Engineer: Which surface of the target does the binder cover?

Analyst: The antibody Fv covers a mostly helical face, plus neighbouring loops, of an HMA domain-containing protein from Cyanophyceae. The structures are predictions, and each verdict on binding is computed from their interfaces rather than measured.

Engineer: The target sequence is: MVTMTLQLKVPKMACSACVNTIAKAVQSIDPAANVEADPKTKLVKIQTVKPESAIREAIADAGYPAA

The starting Fv is: VH: EVQLVESGGGLVQPGRSLTLSCGASGFKYSIPAMHWVRQAPGKGLEWVSGINTVLDKIGYADSVKGRFIISRDNAKNSLYLHMRSLTAEDTALYYCAKMTIYPSEDGRGSEYWGQGTLVTVSS VL: QSVLTQPPSVSAAPGQKVAISCSGSTSNSGFDYFSWYQQFPGTAPKLLLYDDNKRPSGIPDRFSGSKSGTSATLGITGLQTGDEAVYFCSTGDVQIVYWLFGGGTKLTVL

Backbone model:
């Protein structure tokens, strides 16, 4: 139950609407997760207690697979 | 253990309506997207409809658009297919599925299918 | 309209290899990735390959996949009688919630 910081590259993230969708996908797995995303760099930083594989799957299932 | 269980199939006359249900259990995380896929006897798979609650989006195959309505009860973790104006061409085994098409880093068993529920449309 | 076309059947002897084609024509660029499913009579389809060529845990490496443009190919080597099944290709666009299956290819192992 250790909080981890994940940094994922999400090539399809182009705008603030994409950021909101990615955050919603992450929070569907971990409602307490902190999500910071930058559409210009395509980087998403996620503070979470959930496994990276579950987070990556959720983002992919929202149409934004991480590289 | 993860399970998807369909119910509500049966024999109905053309032009009538039917509602299918799918109960999902054993998932560790909420499921953003769920789908109905059907298979007519001796035929191939046909995607029917899907709902993605993260995207707030619903999709329908052209063959059912305007006649079928998909819905989901997230509190009960249940999926529904409300089918209206049924024809013999809707006769099929209807599967409830959690499908994954986009890449996953490890590909862990993120895809699940139920056993199907049979709908027969015949006079 | 988007369509995935497969040959209706293929056959080969045990120990041989086959390739099953899946030819696509899609109206949207969101159909980027192919999956393959194996279905035995009386059972639900089983995911065989995803992301064009990746195998889920438990799928042996004699199953392989490739993609060229809007087309995909499933390769099976070292054929066994237990491989006799129907094989479907699939693709989808998560963002518009729209999926397609090919018509299926029945593999007979002679």
């Amino acid at each position: 139950m250790v909080t981890m910081t994940l940094q994922l590259k999400v090539p399809k993230m182009a705008c603030s609407a994409c950021v909101n969708t990615i955050a919603k996908a992450v929070q569907s797995i971990d409602p307490a997760a902190n999500v910071e995303a930058d559409p210009k760099t395509k980087l998403v930083k996620i503070q979470t207690v959930k496994p990276e594989s579950a987070i990556r799957e959720a983002i992919a299932d929202a149409g934004y697979p991480a590289a | 253990e993860v399970q998807l269980v369909e119910s509500g199939g049966g024999l109905v006359q053309p032009g009538r309506s039917l509602t299918l249900s799918c109960g999902a259990s054993g998932f560790k995380y909420s499921i953003p997207a769920m789908h109905w896929v059907r298979q007519a006897p001796g035929k191939g798979l046909e995607w029917v409809s899907g709902i993605n609650t993260v995207l707030d989006k619903i999709g329908y195959a052209d063959s059912v658009k305007g006649r079928f309505i998909i819905s989901r009860d997230n509190a009960k973790n249940s999926l529904y297919l409300h089918m209206r104006s049924l024809t013999a061409e809707d006769t099929a085994l209807y599967y409830c599925a959690k499908m994954t098409i986009y890449p996953s880093e490890d590909g862990r068993g993120s895809e699940y299918w139920g056993q199907g529920t049979l709908v027969t449309v015949s006079s | 309209q988007s369509v995935l076309t497969q040959p209706p059947s293929v056959s080969a002897a045990p120990g041989q290899k086959v390739a099953i084609s899946c030819s696509g024509s899609t109206s949207n660029s969101g159909f980027d990735y192919f999956s393959w499913y194996q279905q035995f009579p009386g059972t639900a389809p089983k995911l065989l390959l995803y992301d064009d060529n990746k195998r889920p845990s438990g799928i042996p490496d004699r199953f392989s996949g490739s993609k060229s443009g809007t087309s995909a190919t499933l390769g099976i080597t070292g054929l066994q009688t237990g491989d006799e099944a129907v094989y479907f290709c699939s693709t989808g666009d998560v963002q518009i919630v729209y999926w397609l299956f090919g018509g299926g290819t029945k593999l007979t192992v002679l």

Numbering is sequential along each chain. Antibody residues are marked heavy or light, and all others are the target's. What does heavy P32I+E105Y with light D93E do?

Analyst: It is predicted to strengthen binding greatly. In CDR-H1, heavy I32 keeps proline's contact with D61 and also reaches A58. In CDR-H3, heavy Y105 rests on S53, where glutamate had no stable contact. Light E93 only grazes K12. Added nonpolar contact with the helix plausibly helps, though no mutation is isolated. This becomes the working design.

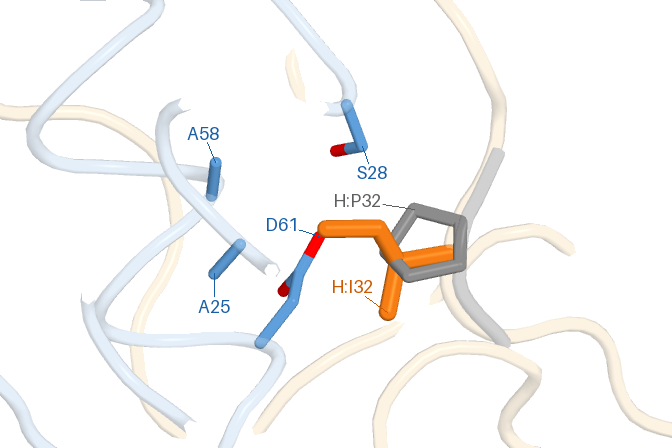
Heavy P32I is shown near target A58 and D61, with the old side chain gray, the new one orange and target residues blue. Here and below, any dashes link polar atoms that lie close in one sampled model; the description keeps to bonds found in a majority of the models.

Engineer: What about heavy V54Y+K98S+Y102L?

Analyst: The mutant is predicted to be strongly deleterious and is dropped. No reliable pose emerges, so only the old contacts are known. Heavy V54 in CDR-H2 sits against K24 and A25, heavy K98 in CDR-H3 pairs with E57, and heavy Y102 covers A60 and P65. Tyrosine may crowd the valine's site, and serine cannot supply lysine's charge.

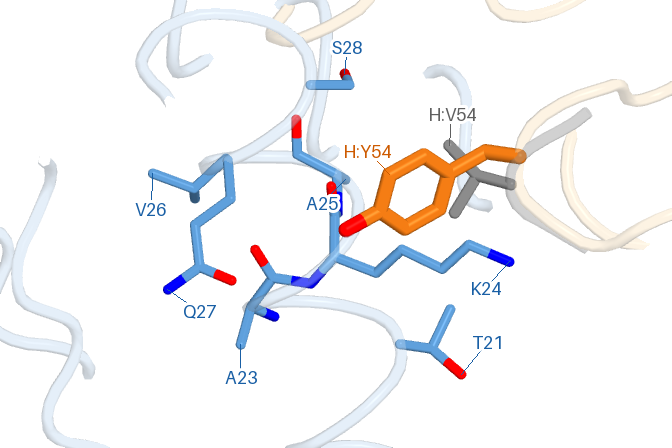
Heavy V54Y is overlaid on the working design's pose near target K24 and A25.

Engineer: And heavy I32P+D56N+Y105P?

Analyst: Binding is predicted to weaken sharply, so the working design stays. Heavy P32 gives up A58, and heavy P105 loses S53. In CDR-H2, neutral heavy N56 merely brushes K24, with which aspartate formed a salt bridge. Any of these losses could contribute.

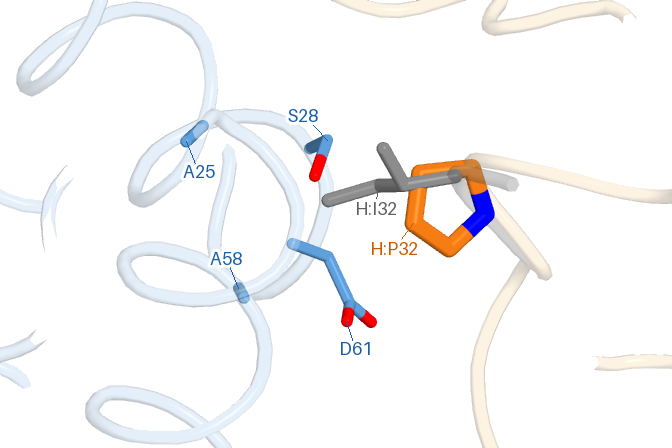
Heavy I32P is shown beside target A58 and D61.

Engineer: How does heavy T53D+S104P with light Y33V fare?

Analyst: It is predicted to be highly deleterious and is set aside without a dependable pose. The original residues make only glancing contacts: heavy T53 with K24, heavy S104 with S53 and E57, and light Y33 with K12. These do not explain the result, though proline might distort CDR-H3.

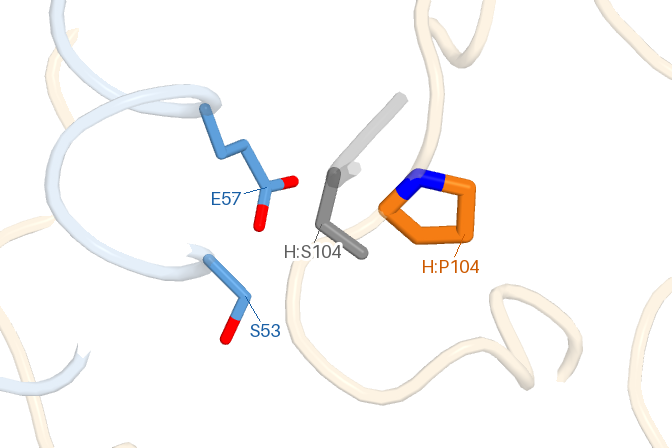
Heavy S104P is shown with target S53 and E57.

Engineer: What happens with heavy V54I+Y105P and light D32E+Q95K?

Analyst: They are predicted to weaken binding greatly, and none is kept. The mutant cannot be placed with confidence. It removes the heavy Y105 ring from S53 and enlarges heavy V54 beside K24 and A25. It also replaces light Q95, which hydrogen-bonds to the G63 backbone from CDR-L3, and light D32, now only skimming K12. The blame cannot be divided.

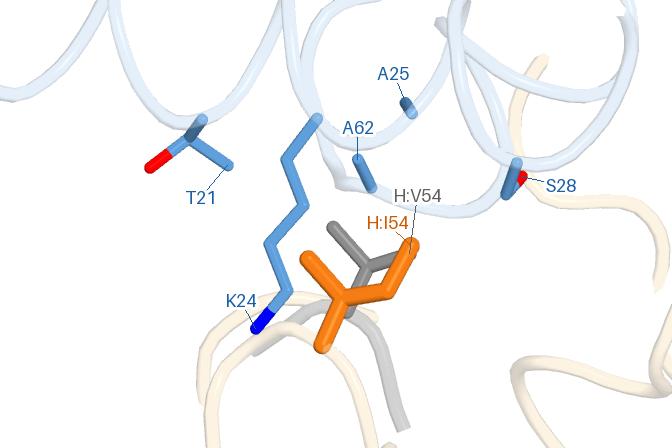
Heavy V54I is overlaid on the working design's pose near target K24, A25 and A62.

Engineer: What about heavy S30I+T100R with light D32E+Y98V?

Analyst: This set is predicted to be beneficial and becomes the working design. Heavy I30 in CDR-H1 trades a hydrogen bond to the S28 backbone for packing on that residue. Light E32 in CDR-L1 forms a salt bridge with K12, perhaps through its longer reach. Heavy R100 loses threonine's hydrogen bond to D61, and light position 98 has no lasting contact either way. Elsewhere, heavy V54 gains A62, heavy Y105 gains E52, and heavy S110 hydrogen-bonds to E57. The credit belongs to the set.

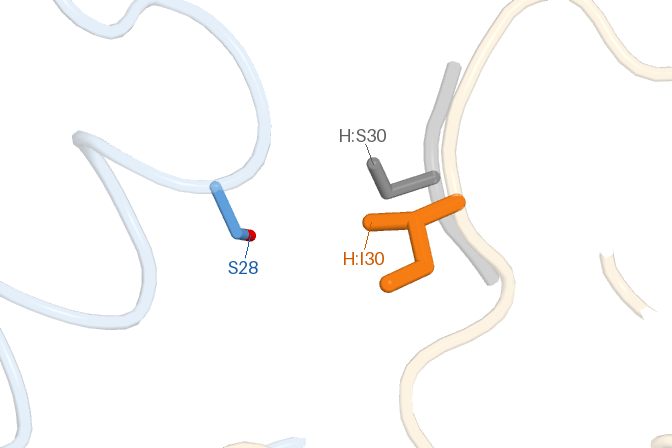
Heavy S30I is shown next to target S28.

Engineer: And heavy I32P+Y105P with light V98Y?

Analyst: That is predicted to weaken binding severely and is discarded. There is no trustworthy pose. Heavy I32 covers A58 and D61 in the working design, while heavy Y105 spans E52, S53 and R56. Prolines probably cannot fill that space and may reshape the loops.

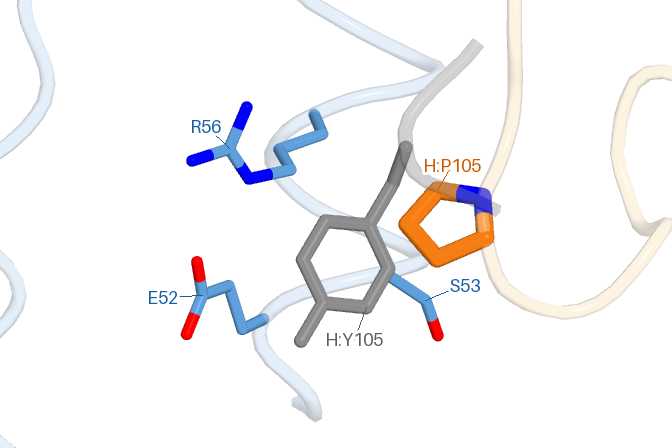
Heavy Y105P is shown with target E52, S53 and R56.

Engineer: What comes of heavy Y29L+I32K+T53L with light Q95T?

Analyst: Binding is predicted to weaken greatly, with the pose unresolved, so nothing carries forward. Heavy Y29 in CDR-H1 lies across I29, K50 and A54, and leucine offers less surface. Lysine at heavy 32 could put a charge against nonpolar A58, while the shorter light T95 might miss G63.

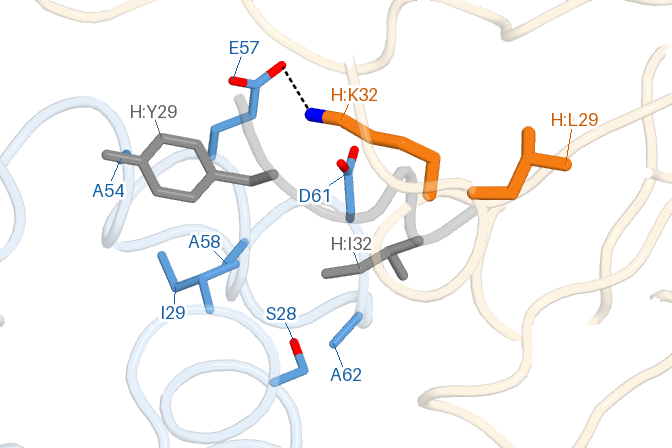
Heavy I32K+Y29L is shown near target I29, A54, A58 and D61.

Engineer: How about heavy Y29E+K98H with light V94L?

Analyst: The combination is predicted to be strongly deleterious and is dropped. Heavy E29 keeps tyrosine's packing partners and even adds a salt bridge to K50. But heavy K98 bridged both E57 and D61, whereas the shorter, mostly neutral histidine scarcely reaches D61. Light L94 shifts from G63 to D61, and heavy I30, L55 and S110 lose contacts. One new charge pair apparently cannot offset all this.

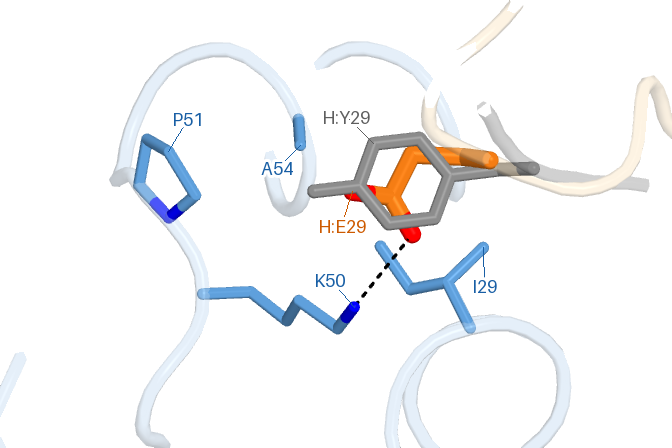
Heavy Y29E is shown with target I29, K50 and A54.

Engineer: And heavy I32H+L55H+D56N?

Analyst: It is predicted to weaken binding markedly, leaving the working design in place. No credible pose is available. Polar rings replace the aliphatic side chains lying on A58 and A62, and the charge facing K24 disappears. Those alanines probably suit nonpolar partners better.

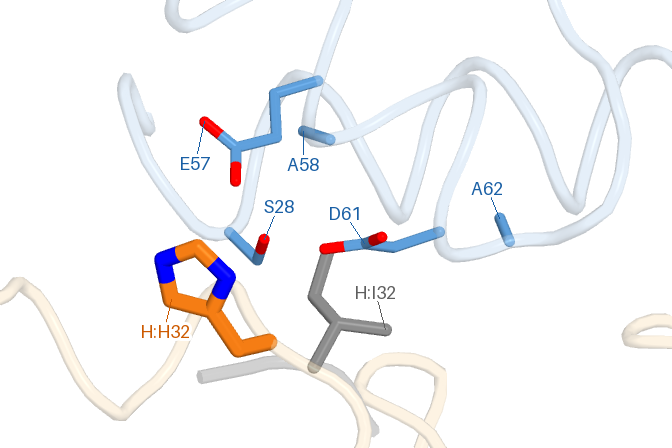
Heavy I32H is shown near target A58, D61 and A62.

Engineer: What does heavy T53Y+D56T+K98N with light V94H do?

Analyst: This mutant is predicted to be highly deleterious and is not retained. Its placement is uncertain, but neutral residues cannot reproduce the salt bridges from heavy D56 to K24 and heavy K98 to E57 and D61. Histidine may also fit poorly where light V94 meets G63.

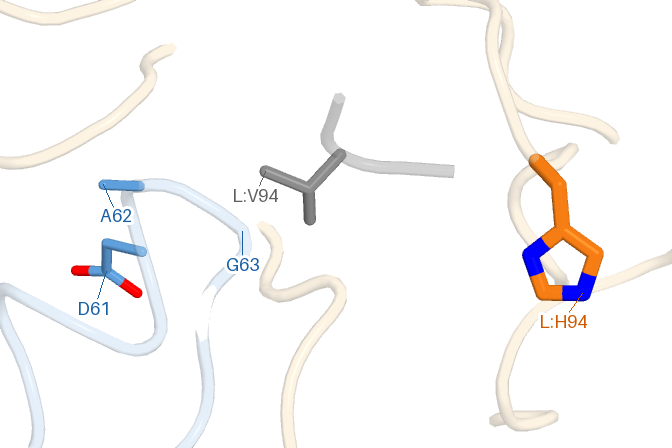
Light V94H is overlaid on the working design's pose near target D61, A62 and G63.

Engineer: What about heavy Y29N+T53S+R100E?

Analyst: Binding is predicted to weaken substantially, so it is passed over. Heavy N29 keeps I29 and hydrogen-bonds to K50 but loses packing on K50 and A54. Heavy S53 still only grazes K24, and heavy P103 gains P65. Heavy E100, like arginine, has no stable contact, though its charge may be unwelcome near this acidic helix.

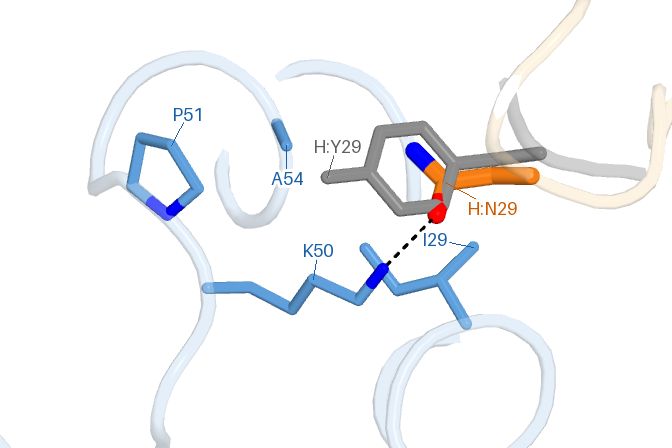
Heavy Y29N is shown with target I29, K50 and A54.

Engineer: And heavy T53S+D56Q+K98R+R100K?

Analyst: Together they are predicted to be strongly deleterious and are dropped. Heavy R98 preserves both salt bridges, while heavy S53 and K100 make no lasting contact. Heavy Q56 gives up the bridge to K24, and heavy Y105 loses E52. The missing negative charge is a plausible cause.

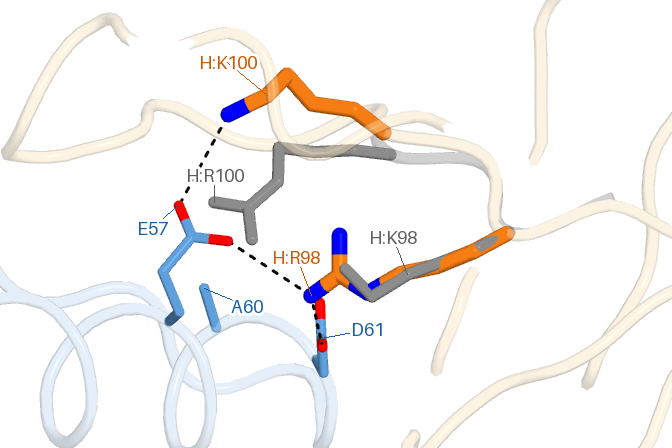
Heavy K98R+R100K is shown near target E57, A60 and D61.

Engineer: How does heavy R100T+Y105D with light Q95K+V98Y fare?

Analyst: It is predicted to weaken binding greatly, so the working design stands. Heavy T100 regains its hydrogen bond to D61, and light K95 swaps the G63 backbone bond for one to Y64. However, heavy D105 only brushes S53, where tyrosine covered three residues. Heavy V54 and L55 lose A62, and heavy S110 loses E57. The lost packing seems to outweigh the new hydrogen bonds.

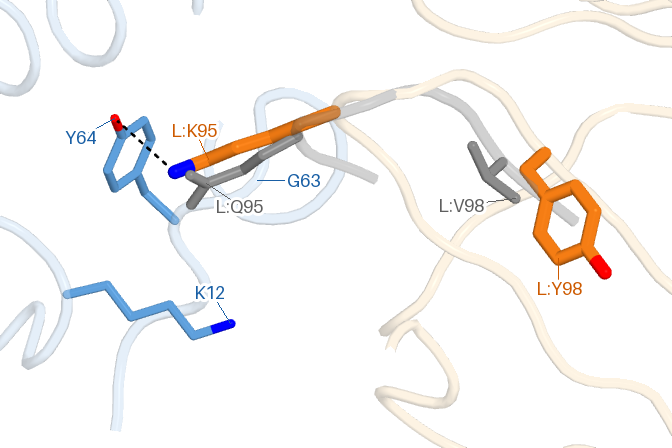
Light Q95K+V98Y is shown near target K12, G63 and Y64.

Engineer: What about heavy N52H+M99L with light S29T?

Analyst: It is predicted to be deleterious, though less drastically, and is not kept. Heavy H52 in CDR-H2 retains asparagine's hydrogen bond to the D61 backbone and adds packing on A62, whose backbone light Q95 now bonds. Yet heavy V54 and L55 lose A62, possibly displaced by the ring, and heavy Y105 loses E52. The other two mutated positions have no consistent target contact.

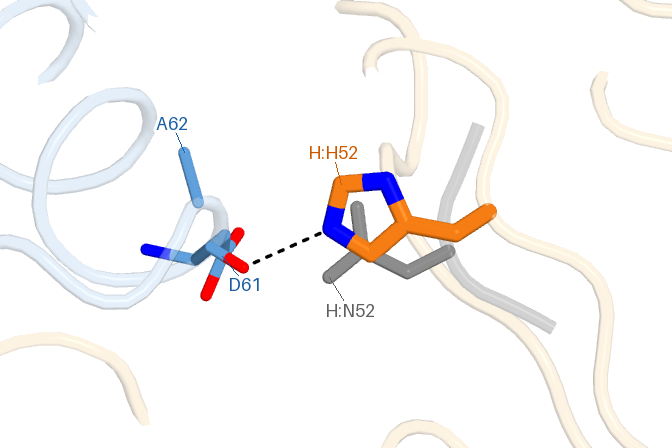
Heavy N52H is shown with target D61 and A62.

Engineer: And heavy Y29R+I32K+V54T with light Q95L?

Analyst: Binding is predicted to weaken sharply, with no convincing pose, and the mutant is dropped. Three largely nonpolar contacts, against I29, A58 and A25, become charged or polar, which probably suits them poorly. Leucine also lacks glutamine's side-chain donor for hydrogen bonding to G63.

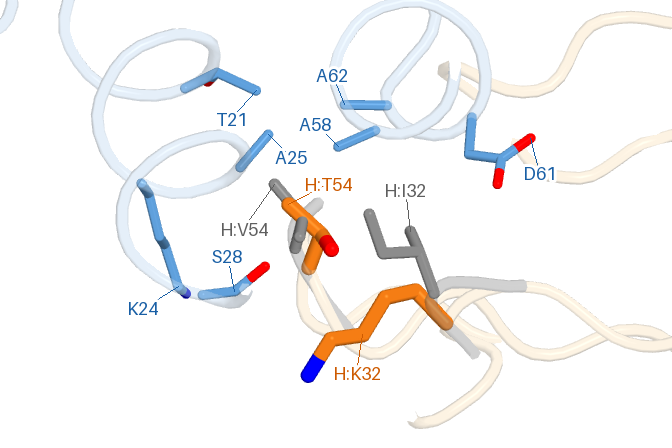
Heavy V54T+I32K is shown near target K24, A25, A58 and D61.

Engineer: Which design is best overall?

Analyst: The one carrying heavy S30I+P32I+T100R+E105Y and light D32E+D93E+Y98V. It has a confidently modelled interface and is predicted to bind far more strongly than the start.

Its sequence is: VH: EVQLVESGGGLVQPGRSLTLSCGASGFKYIIIAMHWVRQAPGKGLEWVSGINTVLDKIGYADSVKGRFIISRDNAKNSLYLHMRSLTAEDTALYYCAKMRIYPSYDGRGSEYWGQGTLVTVSS VL: QSVLTQPPSVSAAPGQKVAISCSGSTSNSGFEYFSWYQQFPGTAPKLLLYDDNKRPSGIPDRFSGSKSGTSATLGITGLQTGDEAVYFCSTGEVQIVVWLFGGGTKLTVL

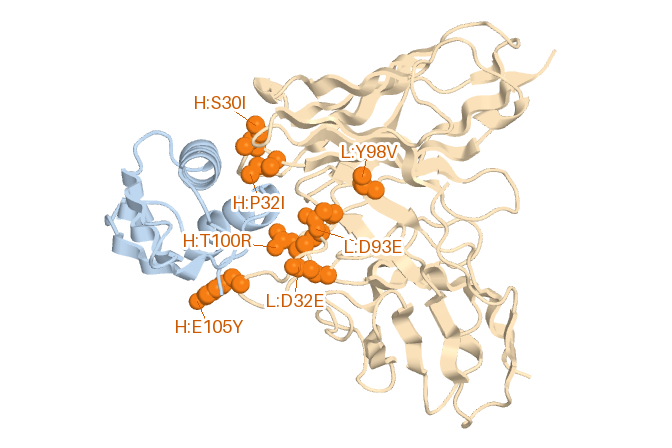
The final complex shows the target in pale blue, the binder in pale orange and side chains that differ from the start as orange spheres.

Engineer: What does this target want from a binder?

Analyst: The predictions favor nonpolar coverage of its helices: aromatics at heavy 29, 102 and 105, and aliphatic side chains at heavy 30, 32, 54 and 55 against S28, A58, A25 and A62. They favor complementary charges too, with heavy D56 facing K24, heavy K98 facing E57 and D61, and light E32 facing K12. Heavy N52 and light Q95 supply hydrogen bonds to the target backbone, with light V94 resting on G63.

Because mutations always come in groups, each preference is an inference. The predictions argue against proline at heavy 32 or 105, neutralizing heavy 56 or 98, enlarging heavy 54, and giving up broad packing for a single new polar contact.